Mutating a minibinder against a nuclear transport factor 2 family protein

The target was a nuclear transport factor 2 family protein from Flavobacteriaceae.

Target sequence: MRTTLILLLVFLQYNSFAQGDTSLSEIEKINRTIFLYIDGTANGEPEKVKQAFHPDFNLYSVTEQDSLQVWRGEDYISKIKIGEKSKRIGRVISIDFEHNTAIAKAEIVIPNFRIFTDYFLLLKYKGSWKIIHKSYTYRDF

Starting binder sequence: MLEEILKNGGEIEITEEEMEELIEEEELEKEPSVALPFLMEYPNAELLEALASDDYFYFFYKTPDGKLRVKVIKKQN

All structures and binding outcomes here were predicted by computer, and none was measured.

The first variant of the starting binder, which served as the parent, combined L39->R, P43->I and K75->L. L39 had rested against target W71 and K79, P43 against target Q69 and W71, and K75 against target N112. On this prediction, the mutations would make binding much weaker. No reliable complex emerged. Arginine beside the positive target K79 may have contributed, but it was not tested alone.

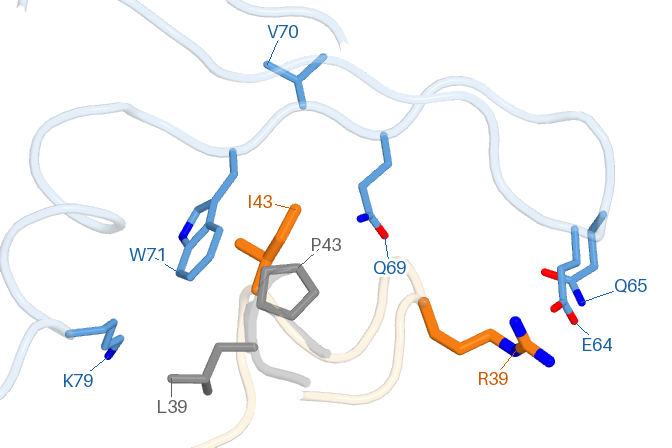
L39->R and P43->I overlaid on the parent's pose near target Q69, W71 and K79, with old side chains gray, new ones orange and target residues blue. Only one of the repeated predictions is pictured each time, with dashes for its possible hydrogen bonds; the text goes by what most predictions agree on, which may be fewer bonds.

P32->A changed a proline in the binder's third helix that touched target E84. Under this variant, the modelled interaction was essentially unaffected. Alanine kept the contact, suggesting that the proline ring was dispensable. The parent was retained.

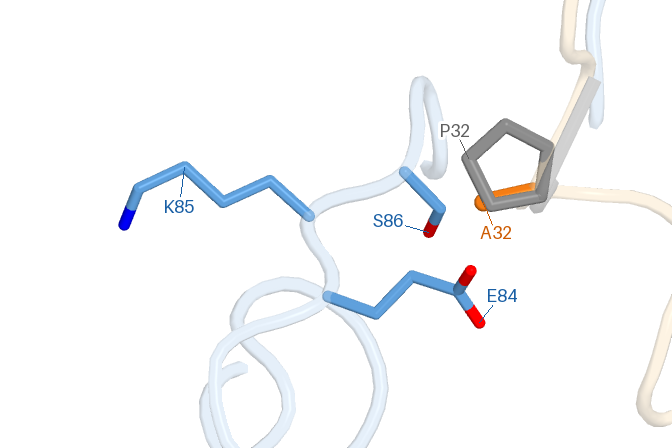
P32->A beside target E84, K85 and S86.

S33->L and M40->L were made together in the same helix. S33 had touched target S86 and hydrogen-bonded to the backbone of target K87, while M40 lay against target W71 and Y136, its backbone bonded to Q69. The predicted outcome was a loss of binding. L33 spread across target S86, K87, R88, I110 and P111 but lacked the hydrogen bond, and L40 added target Y76 and F116. Extra packing apparently did not compensate for placing hydrocarbon beside polar groups.

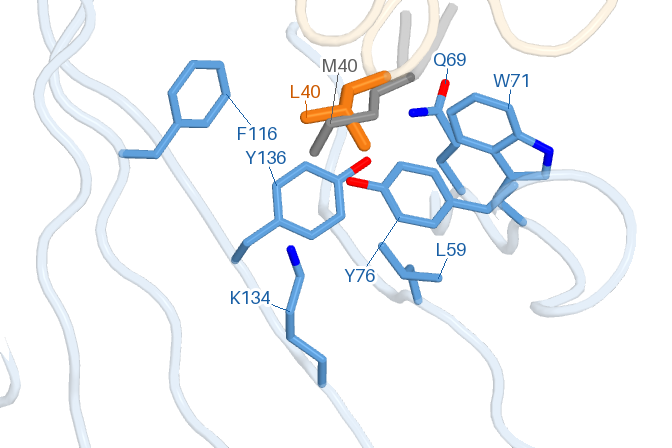
M40->L among target Q69, W71, Y76, F116 and Y136.

P37->L altered a helical proline nestled against target I110, F113 and F116. On this prediction, the mutation would weaken binding greatly. The model could not place the binder with confidence. Although leucine is hydrophobic, this site probably suited the compact proline ring and had little room for more.

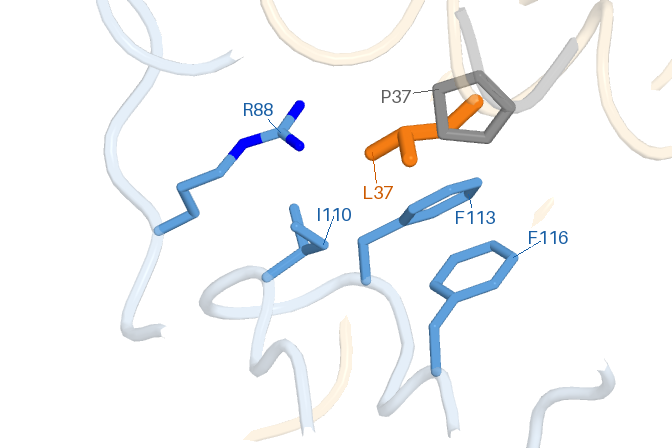
P37->L facing target I110, F113 and F116.

The next variant carried L39->I, M40->R and F57->S. L39 and M40 had shared target W71, and F57, on the binder's third strand, had covered target N112 and F113. Under this variant, the computed interaction was strongly disfavoured, with no dependable pose. Serine would remove an aromatic partner from target F113, and arginine might be repelled by target R88, but these effects could not be separated.

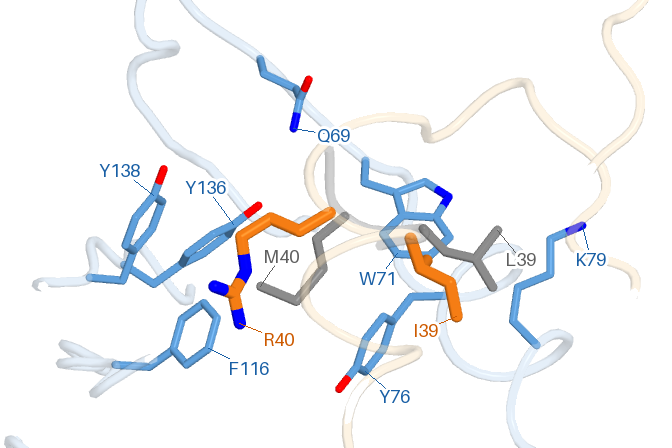
M40->R and L39->I overlaid on the parent's pose near target W71, Y76, K79 and Y136.

L36->E was paired with Q76->M. L36 had packed against target T41, Y76, K79 and I80. Binder Q76, in the terminal loop, had touched target D140 and hydrogen-bonded with target N112 and F141. The outcome was a predicted loss of binding. E36 gained a hydrogen bond to target Y76 and a salt bridge to target R88 but gave up most of leucine's packing, a plausible cost. M76 kept the backbone bonds to target N112 and lost the bond to F141.

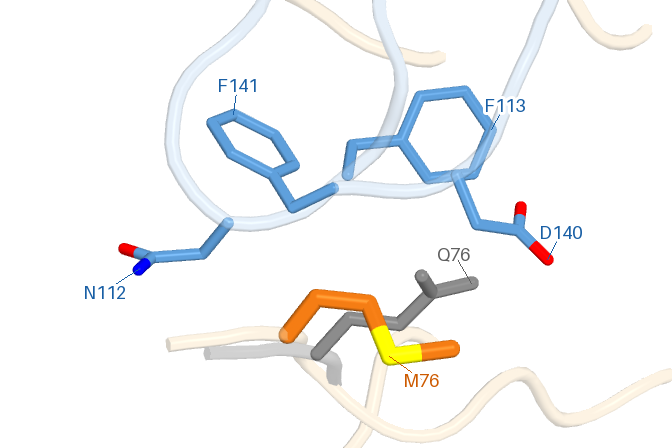
Q76->M near target N112, D140 and F141.

Q76->Y changed only that glutamine beside target N112, D140 and F141. On this prediction, it would make binding no different. The tyrosine hydrogen-bonded to target D140 in place of F141, while binder P43 lost touch with target Q69. The backbone bonds to target N112 survived, which may explain the tolerance. The parent stayed.

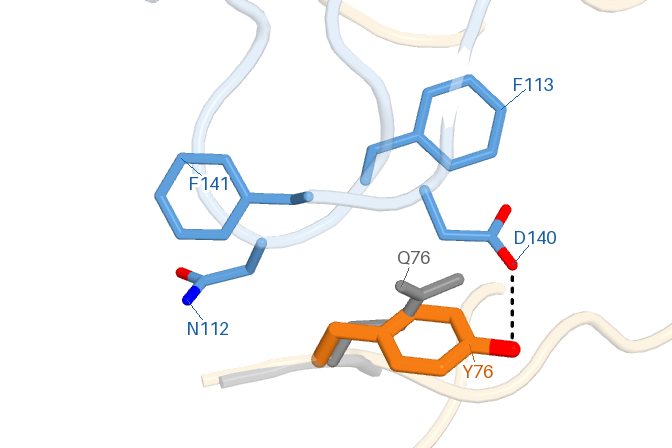
Q76->Y near target N112, D140 and F141.

P32->R, V34->I and P37->F enlarged helical residues that had contacted, respectively, target E84, target F113, and the target patch of I110, F113 and F116. Under this variant, the predicted interaction was heavily disfavoured, and no convincing complex formed. Crowding at position 37 would agree with the leucine result, although the other mutations may have contributed.

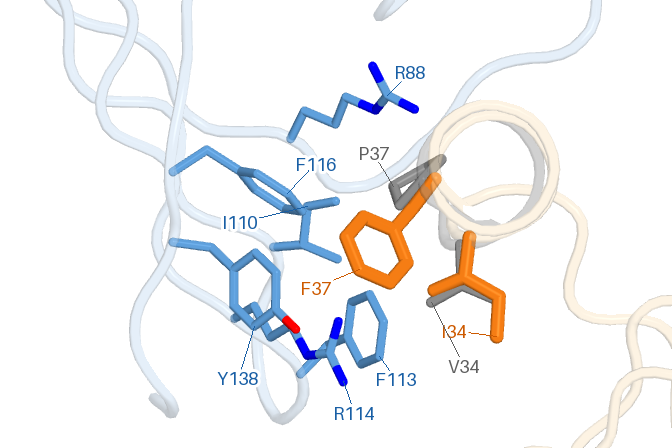
P37->F and V34->I near target I110, F113 and F116.

L39->V and M40->L were combined with L48->Y. The first two sites faced target W71, with L39 also reaching target K79, whereas L48, on the second strand, had no persistent target contact. The modelled outcome was a loss of binding. V39 kept its partners and Y48 found none, while L40 touched target W71 and Y76 but left Y136. Both variants containing L40 had now fallen behind, hinting at a poor fit without proving it.

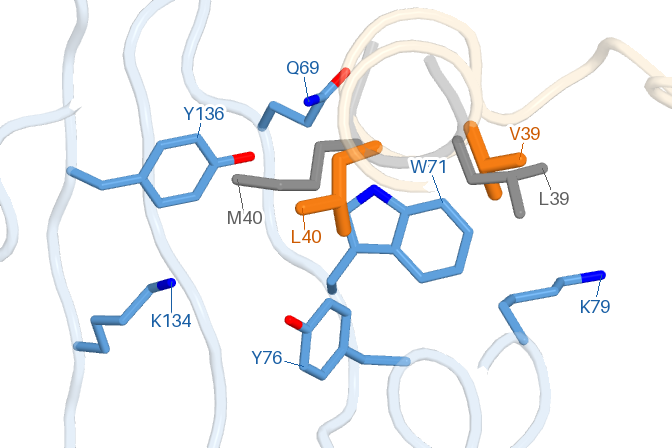
M40->L and L39->V near target W71, Y76, K79 and Y136.

E11->I, K30->P and V34->L came next. Of the old residues, only V34 had steadily touched the target, at F113. On this prediction, the mutations would make binding weaker. L34 still met target F113 and the other two remained out of contact, so the contacts did not explain the decline.

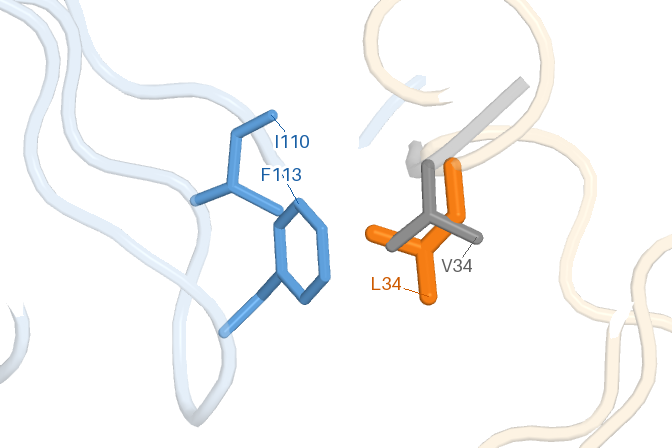
V34->L beside target I110 and F113.

S33->T, L39->M and Q76->P changed residues that had engaged target S86 and K87, target W71 and K79, and target N112, D140 and F141, respectively. Under this variant, the computed interaction was sharply disfavoured, and the binder's placement became uncertain. Proline lacks a backbone NH and restricts the chain, so it may have disrupted the bonding to target N112.

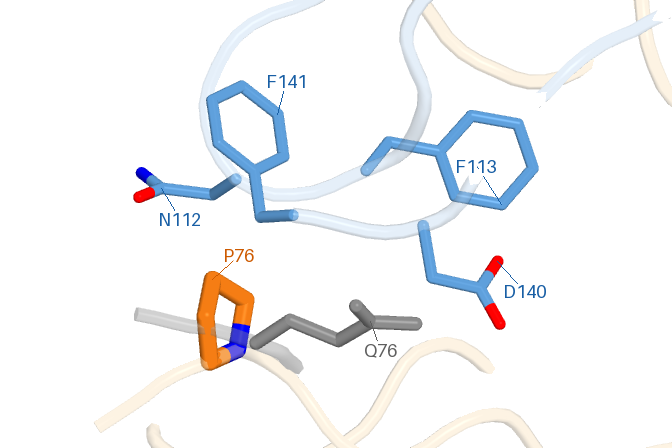
Q76->P near target N112, D140 and F141.

P37->R, P43->W and F57->Q replaced the proline against target I110, F113 and F116, the proline against target Q69 and W71, and the phenylalanine against target N112 and F113. The predicted outcome was a large loss of binding, without a trustworthy pose. No single cause was isolated, but a long, charged side chain seemed ill suited to the hydrophobic site around P37.

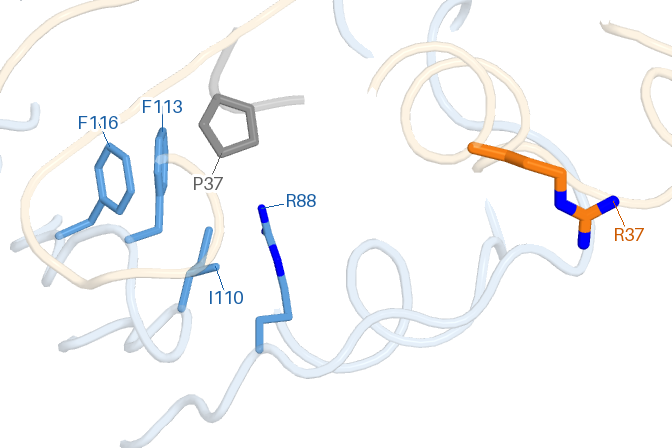
P37->R overlaid on the parent's pose near target R88, I110, F113 and F116.

E41->D was combined with Q76->K. E41, in the third helix, had formed a salt bridge with target R114 but lay close to the like-charged target E64. Binder Q76 had bonded to target N112 and F141 and touched D140. On this prediction, the pair would make binding stronger. The shorter D41 kept the salt bridge without approaching target E64, and K76 formed one with target D140 while preserving the backbone bonds to N112. Either electrostatic change could have helped. This variant became the parent.

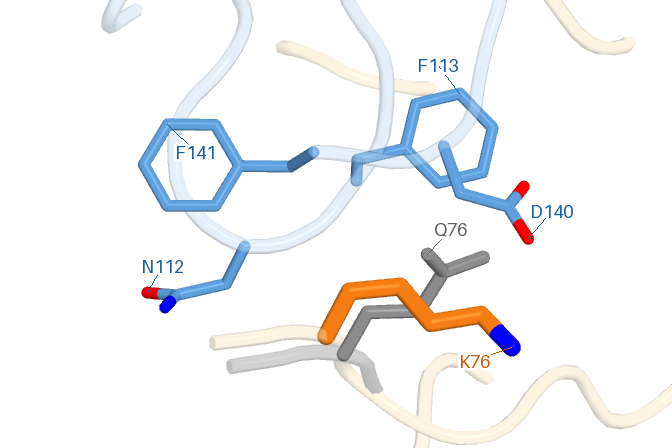
Q76->K near target N112, D140 and F141.

E31->D, M40->E and D41->M were then introduced. E31, in a loop, had made a salt bridge with target K87, M40 had packed against target W71 and Y136, and D41 had paired with target R114. Under this variant, the modelled interaction was favoured, and it became the new parent. E40 formed a salt bridge with target R88 and a hydrogen bond with target Y76, while M41 lay against target F113, R114, F116 and Y138. Binder Y42 gained a hydrogen bond to target E64, whereas D31 lost steady contact and binder L36 exchanged target K79 for Y76. Swapping the acidic and hydrophobic roles of positions 40 and 41 probably matched each to its surroundings, though neither was tested alone.

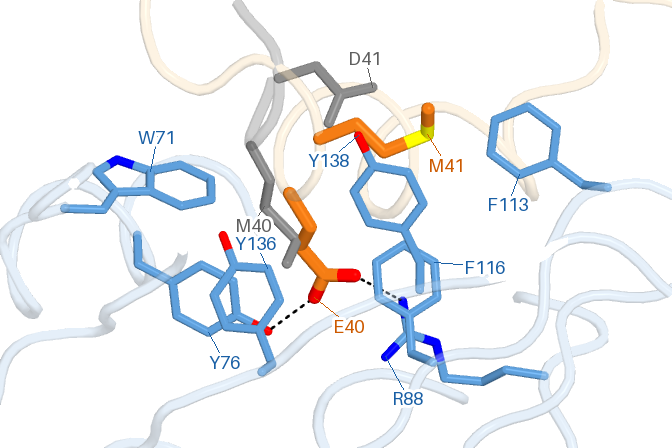
M40->E and D41->M among target Y76, R88, F113, F116, Y136 and Y138.

Y42->F removed the hydroxyl from the loop tyrosine that touched and hydrogen-bonded to target E64. The computed outcome was no real change in binding. F42 made no lasting target contact, suggesting that the bond had contributed little. The parent kept its tyrosine.

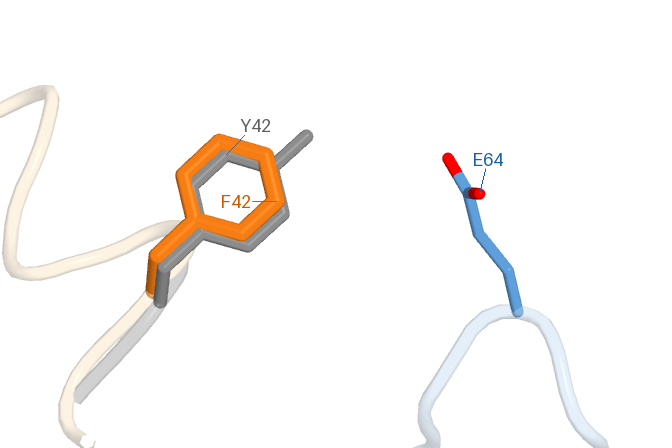
Y42->F beside target E64.

E40->Q and Y42->S altered the glutamate bonded to target Y76 and R88 and the tyrosine bonded to target E64. On this prediction, they would make binding weaker. Q40 still packed against target W71, F116 and Y136 but lost both side-chain bonds, and S42 lost target E64. Since that last contact had already appeared dispensable, the missing charge at position 40 was the likelier cause.

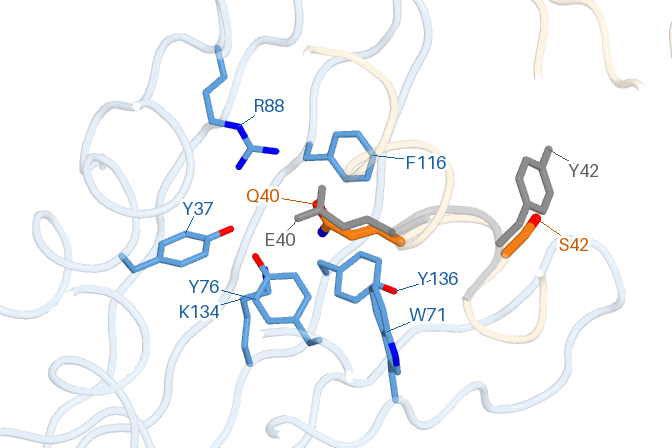
E40->Q and Y42->S, shown with target W71, Y76, R88, F116 and Y136.

K75->N changed a loop lysine that only grazed target N112. Under this variant, the predicted interaction was favoured, and the mutation was carried forward. N75 made equally slight contact. Its neighbour K76 gained a hydrogen bond to the backbone of target F141 but lost the salt bridge to D140 and a backbone bond to N112. The loop may have settled differently, but the contacts gave no clear explanation.

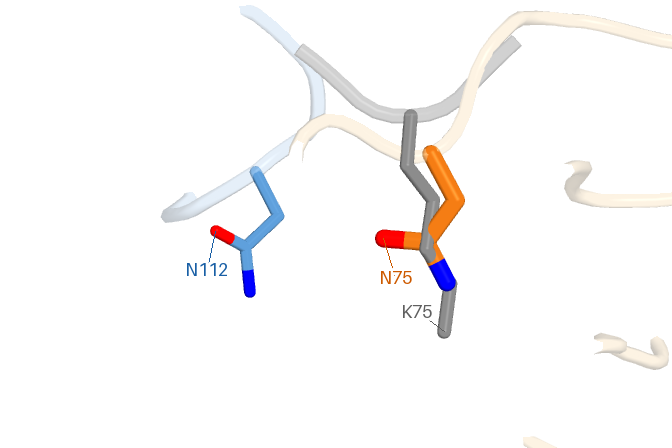
K75->N beside target N112.

E40->N, N44->R and F59->V were made together. E40 had bonded to target Y76 and R88, N44 had brushed target Q69, and F59, on the third strand, had packed against target F113. The outcome was a large predicted loss of binding, with no credible pose. Losing the acid at position 40 and shrinking a partner of target F113 were both plausible causes.

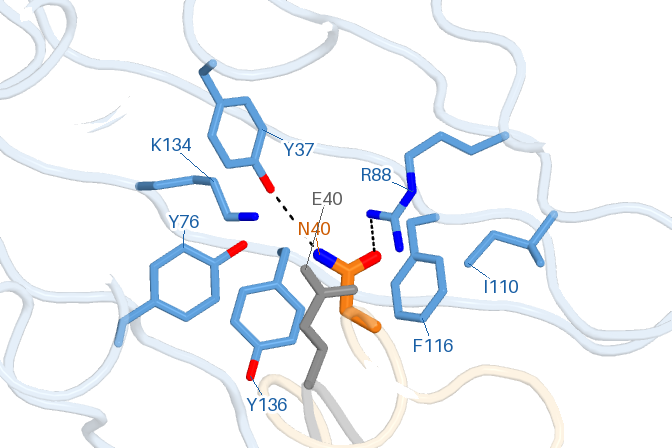
E40->N near target Y76, R88, F116 and Y136.

The best design was therefore the K75->N variant, which differed from the start by E31->D, M40->E, E41->M, K75->N and Q76->K. Its interface was modelled with confidence, and it was predicted to bind far better than the starting binder.

Final binder sequence: MLEEILKNGGEIEITEEEMEELIEEEELEKDPSVALPFLEMYPNAELLEALASDDYFYFFYKTPDGKLRVKVIKNKN

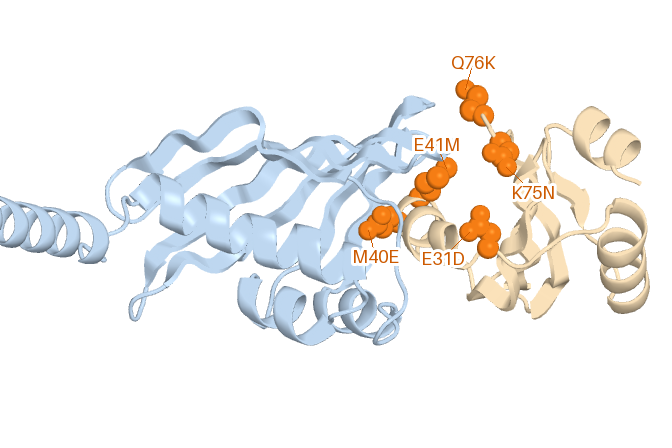
The final complex, with the target pale blue, the binder pale orange and side chains that differ from the start as orange spheres.

The predictions favoured a hydrophobic surface around target F113, supplied by binder V34, P37, M41, F57, F59 and I73, with the compact P37 also meeting target I110 and F116. They favoured leucine at binder position 36 against target T41 and I80, glutamate at 40 to engage target R88 and Y76, and methionine at 41 to reach target F116 and Y138. Binder S33, L39 and P43 lined the rest of the interface. At the binder's end, the preferred loop had asparagine at 75 and lysine at 76, whose backbone bonded to target N112. Alanine at 32 and phenylalanine at 42 were tolerated.

The predictions argued most directly against enlarging P37. On the weaker evidence of combined mutations, they also disfavoured a charge at 36, neutral or positive replacements for E40, smaller residues at 57 or 59, and proline at 76. What this target appeared to want was close hydrophobic packing with a well-placed acid beside it.